Ranked variants of a minibinder against Immunity protein 8

Target, Immunity protein 8 from Gammaproteobacteria: MNIELLGISSDQLEPSDSGYPEDFENFDVLIELDLCFENHQADSVFFEFYVASPNAVSCRPINCFSPPTLVIEEFDWNVIKNRVAKLLVHANGSNSWTDVATKLSGQIRPVNLSCFPW

Starting binder: SLTLTDEQREEMLSAYEQYKPLLSPEERAVVESAINAIEQEEYDEDTMQYLSNQAESPALTEFLRFLKLFVRKVRRQNAEAEAAQ

Structure prediction before any mutation:
């Protein structure tokens, strides 16, 4: 089944789906993706990843596991959306959210809340 | 809109029942206030962000994040239903 992107947003931005960080060149922003299988929009799940500038990544705590991160020089929704669209093509043909999460591992991850269905 | 269908309300409350044993009585009061605000269509993103910033336990942090994402999903689902009519 093909993956459809229903929404993309961050609660660190205002508006959450179109806002920009105060500094376009120094940011580390958590992005939430609302994904569904094609024609299954009621059964959507959330995935997440960070979008960060190189300098923000270099300032992250050491001795910590790094979350999935897209590194870009300037914050740009068009760049982010294009990268997400290309990434989701690699999960097409999946039959479960576990399969999607496995195929996209390291680039995005499911929002791991015990109350969300998997 | 944020008007909950019976199914949406049941989803939210079912998720709360999962988290409820992990929350202190004070945390349950915070969460039940937030749930009531959603049910009354009085959801305020600034208030929820403040509550999230004050959360000191993993369970409270996770459930408040669930409520935020749930509200976004409900608004999308309701907008799609309205457009289909």
């Amino acid at each position: 089944m093909n993956i459809e992107l229903l929404g993309i947003s961050s609660d660190q931005l205002e508006p959450s789906d179109s806002g920009y960080p105060e500094d376009f060149e120094n940011f580390d922003v958590l992005i939430e993706l609302d994904l569904c299988f094609e024609n299954h929009q009621a059964d959507s799940v959330f995935f997440e990843f960070y979008v960060a500038s190189p300098n923000a990544v270099s300032c992250r705590p050491i001795n910590c596991f790094s979350p999935p991160t897209l590194v870009i020089e300037e914050f740009d929704w068009n760049v982010i959306k294009n990268r997400v669209a290309k990434l989701l093509v690699h999960a097409n043909g999946s039959n479960s959210w576990t399969d999607v999460a496995t195929k996209l591992s390291g680039q995005i991850r499911p929002v791991n809340l015990s109350c969300f269905p998997w | 809109s944020l008007t909950l269908t019976d199914e949406q309300r049941e989803e939210m409350l079912s998720a709360y029942e999962q988290y409820k044993p992990l929350l202190s009585p004070e945390e349950r009061a915070v969460v039940e206030s937030a749930i009531n605000a959603i049910e009354q269509e009085e959801y305020d993103e600034d208030t929820m962000q403040y509550l999230s910033n004050q959360a000191e336990s993993p369970a409270l942090t996770e459930f408040l994040r669930f409520l935020k994402l749930f509200v976004r999903k409900v608004r999308r689902q309701n907008a799609e239903a309205e457009a289909a009519q």

All structures and binding effects described here were predicted, and none was measured experimentally.

Step 1. The starting binder, the first template, received p.Gln49Asn, p.Arg65Val and p.Phe66Val. Gln49 had grazed target Asp11, Arg65 had formed salt bridges with target Glu32 and Glu48, and Phe66 had rested on target Cys115 and Phe116. The prediction suggested poorer binding. No reliable complex emerged, possibly because two small valines could replace neither the charge pairs nor the aromatic packing.

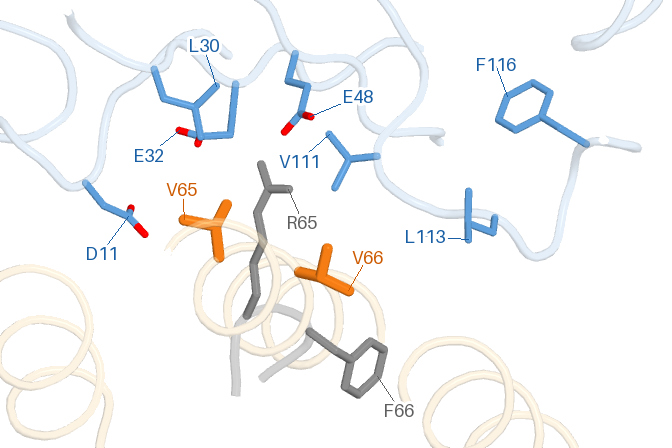
Binder edits p.Arg65Val and p.Phe66Val near target Glu32, Glu48 and Phe116, with old side chains gray, new ones orange and target residues blue. These views use one predicted model apiece and draw its polar contacts as dashes; the text counts only contacts that most of the models share.

Step 2. The edits p.Gln18Trp, p.Tyr19Ile and p.Lys68Arg replaced two helix 1 residues lying against target Cys115 and a helix 4 lysine paired with target Asp11 and Glu32. The variant ranked below the template in predicted binding. Its placement was uncertain. Since arginine preserved the charge, the reshaped helix 1 seemed the likelier cause.

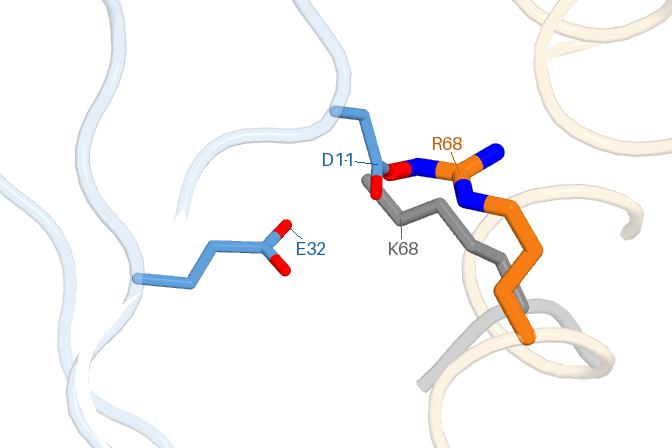
Binder edit p.Lys68Arg beside target Asp11 and Glu32.

Step 3. Alone, p.Arg65Tyr changed the helix 4 arginine that bridged target Glu32 and Glu48 and touched target Val111. Impaired binding was predicted. The pose was unresolved, but a neutral ring presumably suited these acidic neighbours less than a flexible, positive side chain.

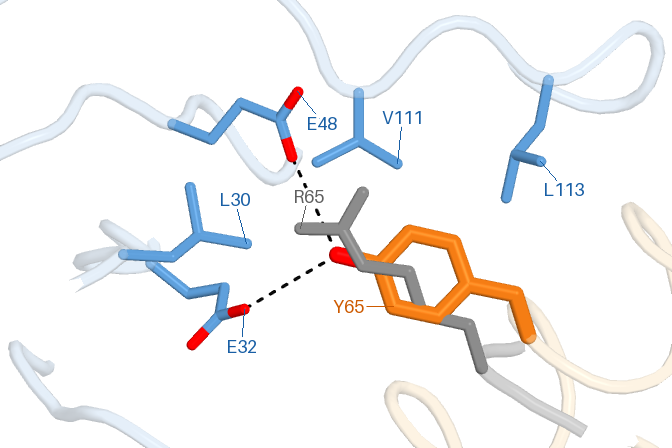
Binder edit p.Arg65Tyr near target Glu32, Glu48 and Val111.

Step 4. In helix 4, p.Lys68Tyr and p.Leu69Phe replaced the lysine paired with target Asp11 and Glu32 and the leucine against target Glu32, Phe46 and Phe116. Affinity was expected to fall. No dependable pose was obtained; lost charge or crowding by two rings could have been responsible.

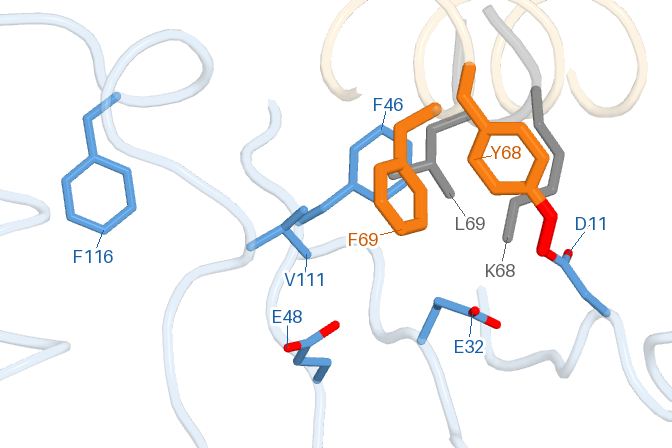
Binder edits p.Lys68Tyr and p.Leu69Phe near target Asp11, Glu32 and Phe46.

Step 5. The edit p.Glu80Leu replaced a glutamate, late in helix 4, that only brushed target Gln41. The variant was predicted to bind more strongly and became the template. Leu80 settled against target Gln41 and binder Gln77 hydrogen-bonded to the backbone of target Ala42, although binder Leu69 and Arg72 lost contacts with target Glu32 and Ser9, respectively. A nonpolar side chain probably lay more readily against this loop than a charged one.

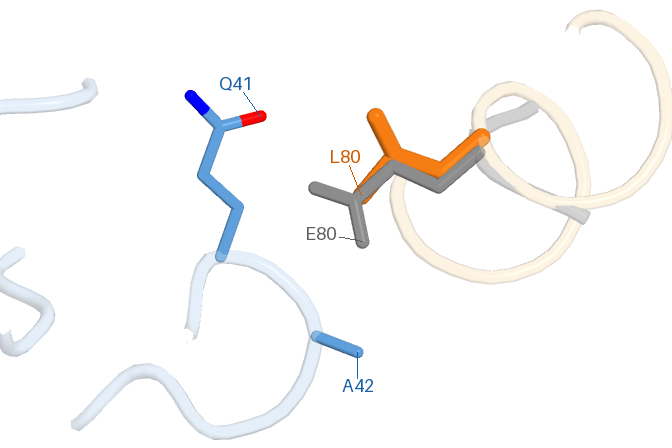
Binder edit p.Glu80Leu beside target Gln41 and Ala42, with the old binder superposed on the new pose.

Step 6. The edits p.Lys68Arg and p.Arg72Ile altered two helix 4 residues, both salt-bridged to target Asp11 and Glu32. Modelling suggested far better binding, and both were carried forward. Arg68 kept the bridges, Ile72 packed against target Phe46, and binder Arg76 and Leu80 gained contacts with target Gln41 and Ala42, respectively. Trading a possibly redundant charge for hydrophobic contact may have helped, but neither edit was isolated.

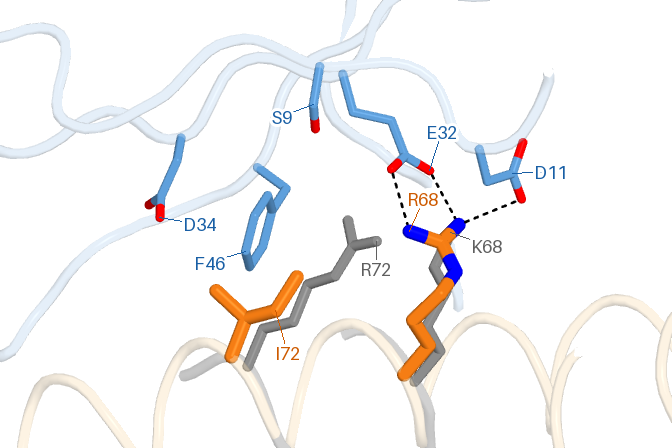
Binder edits p.Lys68Arg and p.Arg72Ile near target Asp11, Glu32 and Phe46.

Step 7. Helix 4 received p.Arg65Lys, p.Leu69Arg and p.Gln77Ser. On the target, Arg65 had engaged Glu32 and Glu48, Leu69 had touched Phe46, and Gln77 had held Ala42. The variant ranked as a likely weaker binder than the template. Arg69 paired with target Glu32, but Lys65 merely skimmed target Asp11 and Ser77 made no lasting contact. The new bridge apparently did not repay those losses.

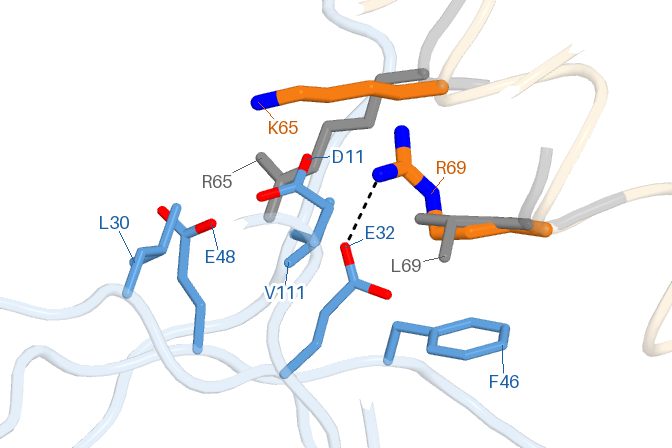
Binder edits p.Leu69Arg and p.Arg65Lys near target Glu32, Phe46 and Glu48.

Step 8. The edits p.Leu69Pro, p.Lys73Glu and p.Leu80Ile were combined. Leu69 had contacted target Phe46, Lys73 had lightly touched target Ala42 and Ser44, and Leu80 had covered target Gln41 and Ala42. The predicted result was severe impairment. No trustworthy pose remained. Proline may have distorted helix 4, and glutamate added negative charge facing an acidic target surface.

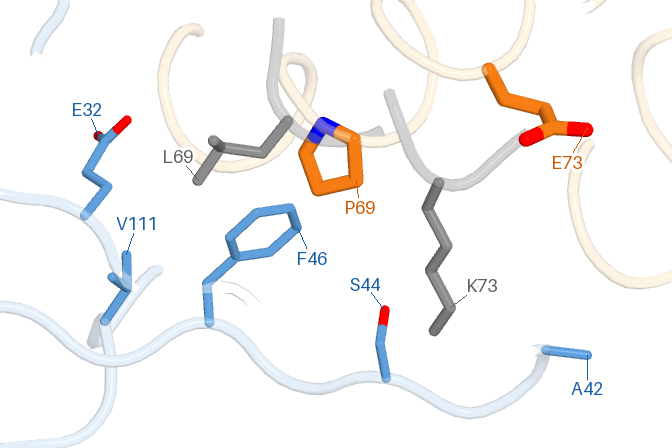
Binder edits p.Leu69Pro and p.Lys73Glu near target Ser44 and Phe46, with the variant superposed on the template's pose.

Step 9. The edits p.Leu22Glu and p.Ile72Val changed a helix 1 leucine without a stable partner and the isoleucine on target Phe46. Affinity was expected to hold roughly steady, and the template was retained. Glu22 stayed unengaged and Val72 still reached the ring, suggesting that a smaller branched side chain sufficed.

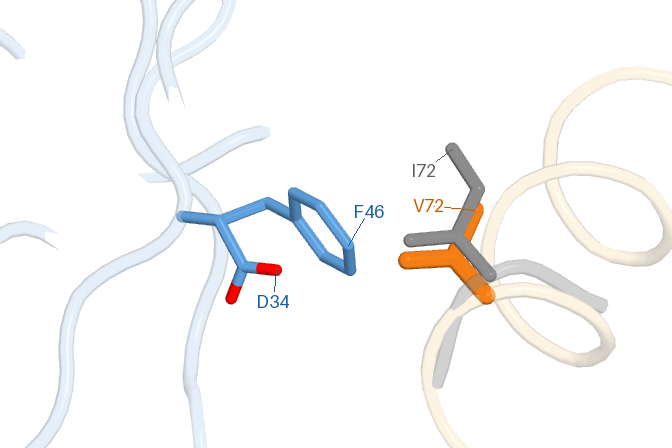
Binder edit p.Ile72Val beside target Asp34 and Phe46.

Step 10. The edits p.Tyr19Ser and p.Gln77Glu replaced a tyrosine skirting target Leu113 to Cys115 and the glutamine bonded to target Ala42. Predicted binding was on par with the template, which was kept. Both new residues made only glancing contact, while binder Gln49, Glu62 and Phe63 engaged target Asp11, Ser114 and Cys115, respectively, perhaps offsetting the lost bond.

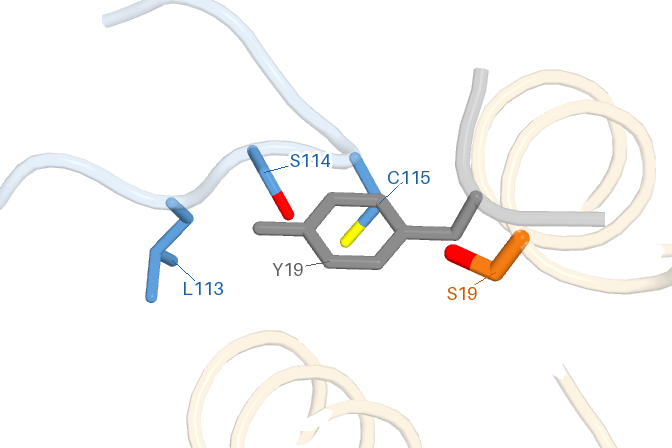
Binder edit p.Tyr19Ser near target Leu113, Ser114 and Cys115.

Step 11. The template received p.Gln18His, p.Glu62Met and p.Arg68Gln. Gln18 and Glu62 had grazed target Ser114 and Leu113, respectively, whereas Arg68 had bridged target Asp11 and Glu32. The calculation suggested much poorer binding. The complex could not be placed reliably, and losing the charge at position 68 was the most plausible cause.

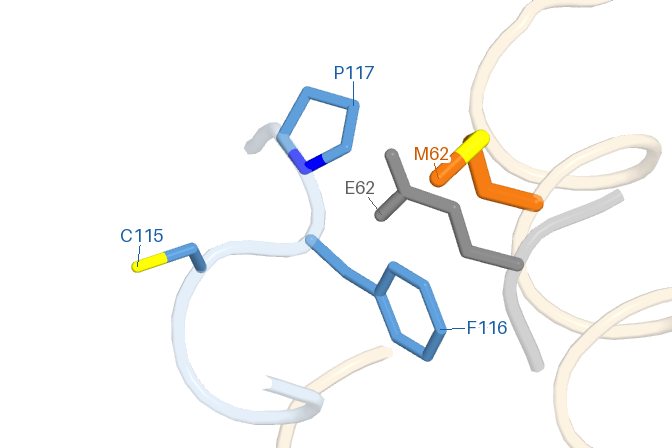
Binder edit p.Glu62Met near target Cys115, Phe116 and Pro117.

Step 12. The edits p.Pro21Asp, p.Gln49Lys and p.Arg65Glu replaced an unengaged proline, a glutamine brushing target Asp11, and the arginine paired with target Glu32 and Glu48. Predicted binding ranked far below the template's. Asp21 found no partner, and Lys49 engaged target Asp11 and Glu14, but Glu65 sat close to the arginine's former acidic partners. Repulsion probably outweighed the added contacts.

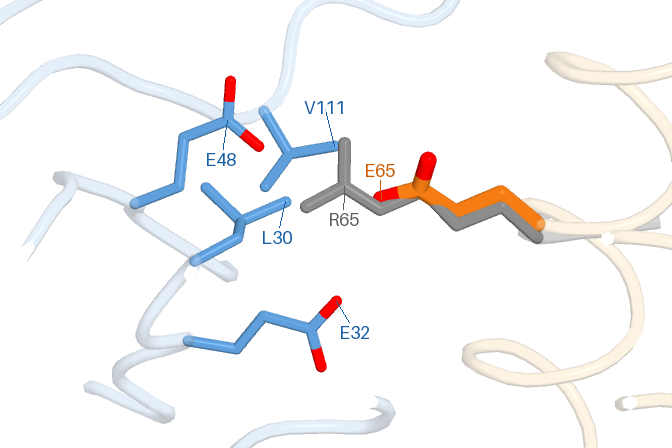
Binder edit p.Arg65Glu near target Glu32 and Glu48.

Step 13. The edits p.Arg68Met and p.Gln77Arg changed the arginine bridging target Asp11 and Glu32 and the glutamine on target Ala42. A large impairment was predicted. Both new residues scarcely reached the target, and binder Asp46 approached the like-charged target Glu14. Because step 10 had tolerated losing the Gln77 bond, the missing salt bridges seemed more important.

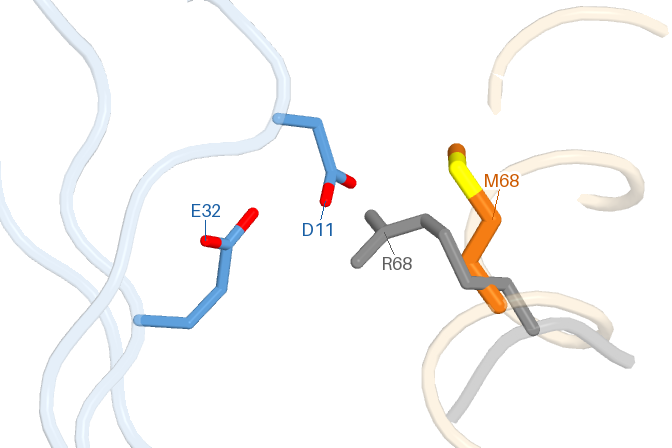
Binder edit p.Arg68Met beside target Asp11 and Glu32.

Step 14. The edit p.Arg75Lys exchanged a helix 4 residue with no persistent target contact. Computed affinity stayed about level, and the edit was not adopted. Lys75 was equally unengaged, consistent with a position outside the interface. Binder Lys73 gained a hydrogen bond to the backbone of target Ser44.

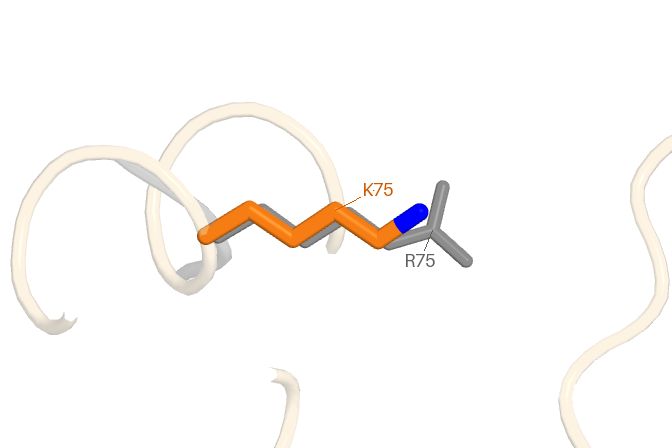
Binder edit p.Arg75Lys, with no target residue close enough to draw.

Step 15. Alone, p.Gln49Asn shortened the helix 3 residue grazing target Asp11. The variant was expected to bind about as well as the template, which was retained. Asn49 made similarly faint contact, so amide length apparently mattered little here. Binder Lys73 again bonded to target Ser44, while binder Asp46 neared target Glu14.

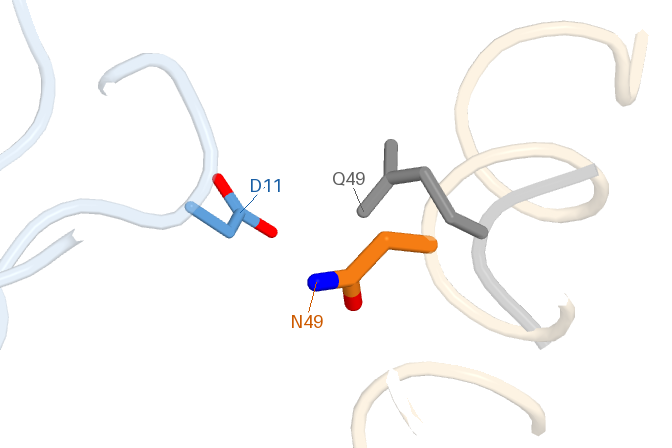
Binder edit p.Gln49Asn beside target Asp11.

Step 16. In binder helix 1, p.Glu11Ile replaced a glutamate lacking steady target contact. The prediction indicated better binding, and the variant became the template. Ile11 had no stable partner either, and the one added bond, from binder Lys73 to target Ser44, had also appeared in neutral variants. Contacts therefore did not explain the gain, although reduced negative charge may have contributed.

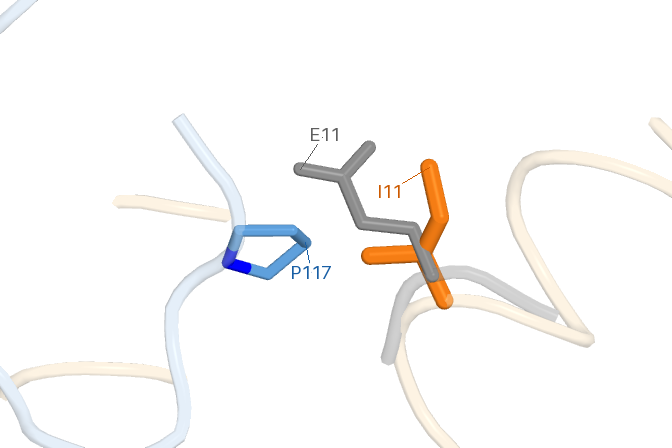
Binder edit p.Glu11Ile near target Pro117.

Step 17. Helix 3 received p.Asp46His, p.Gln49Asn and p.Ser52Ile. Gln49 had brushed target Asp11, and the other two had lacked stable contacts. The variant ranked above the template in predicted binding and replaced it. His46 hydrogen-bonded to target Glu14, while Asn49 and Ile52 packed against target Asp11, whose backbone bonded to binder Asn53. Binder Arg65 switched from target Glu32 and Glu48 to Asp11, and binder Ala15 left target Cys115. As p.Gln49Asn alone had been neutral, the gain probably depended on replacing the acid, adding the isoleucine, or the combination.

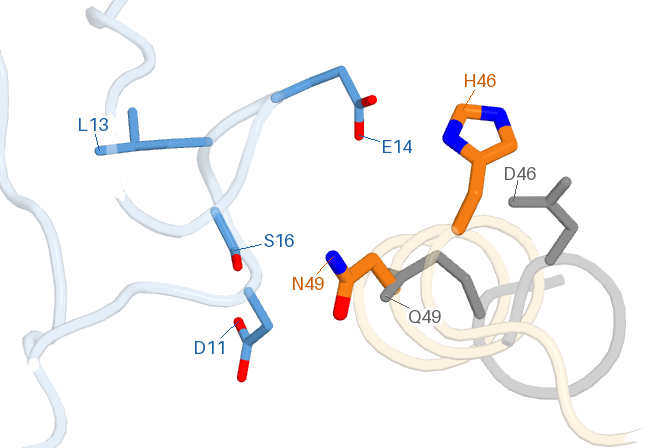
Binder edits p.Gln49Asn and p.Asp46His near target Asp11 and Glu14.

Step 18. The edits p.Ile11Ala, p.Asn49His and p.Asn53Ser were combined. Binder Ile11 had by then rested on target Pro117, and both asparagines had engaged target Asp11. Binding was predicted to weaken. Ala11 touched target Trp118 and His49 added contacts with target Glu14 and Ser16, but Ser53 lost the backbone hydrogen bond. That loss, or the smaller side chain at binder position 11, may have been responsible.

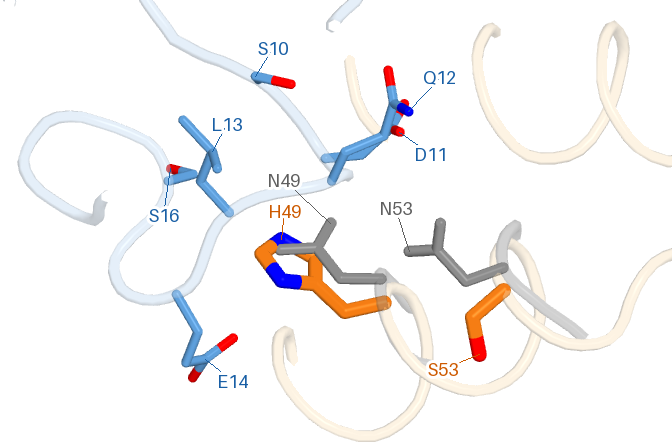
Binder edits p.Asn49His and p.Asn53Ser near target Asp11, Glu14 and Ser16.

The best design came from step 17 and ranked far above the start in predicted binding, with a confidently modelled interface. It carried p.Glu11Ile, p.Asp46His, p.Gln49Asn, p.Ser52Ile, p.Lys68Arg, p.Arg72Ile and p.Glu80Leu.

Final binder: SLTLTDEQREIMLSAYEQYKPLLSPEERAVVESAINAIEQEEYDEHTMNYLINQAESPALTEFLRFLRLFVIKVRRQNALAEAAQ

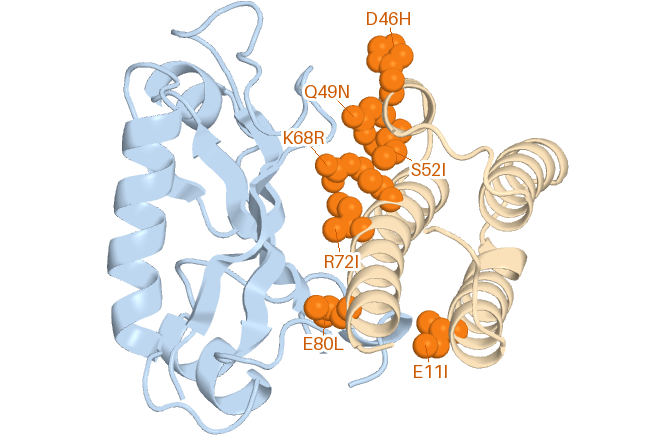
The final complex, with the target pale blue, the binder pale orange and side chains differing from the start as orange spheres.

Overall, the predictions favored a binder whose helix 4 carried most of the interface. It presented arginines at 65 and 68 to the acidic patch around target Asp11 and Glu32, while the unvaried Arg76 paired with target Asp34. Aliphatic side chains suited the neighbouring sites: Leu69 and isoleucine or valine at 72 over target Phe46, and Leu80 against target Gln41 and Ala42. The predictions also favored binder His46, Asn49, Ile52 and Asn53 together along the target loop from Asp11 to Glu14, and isoleucine over glutamate at binder position 11. They disfavored variants with neutral or acidic residues at 65, neutral residues at 68, or proline, phenylalanine or arginine at 69, although most of these edits were assessed only alongside others.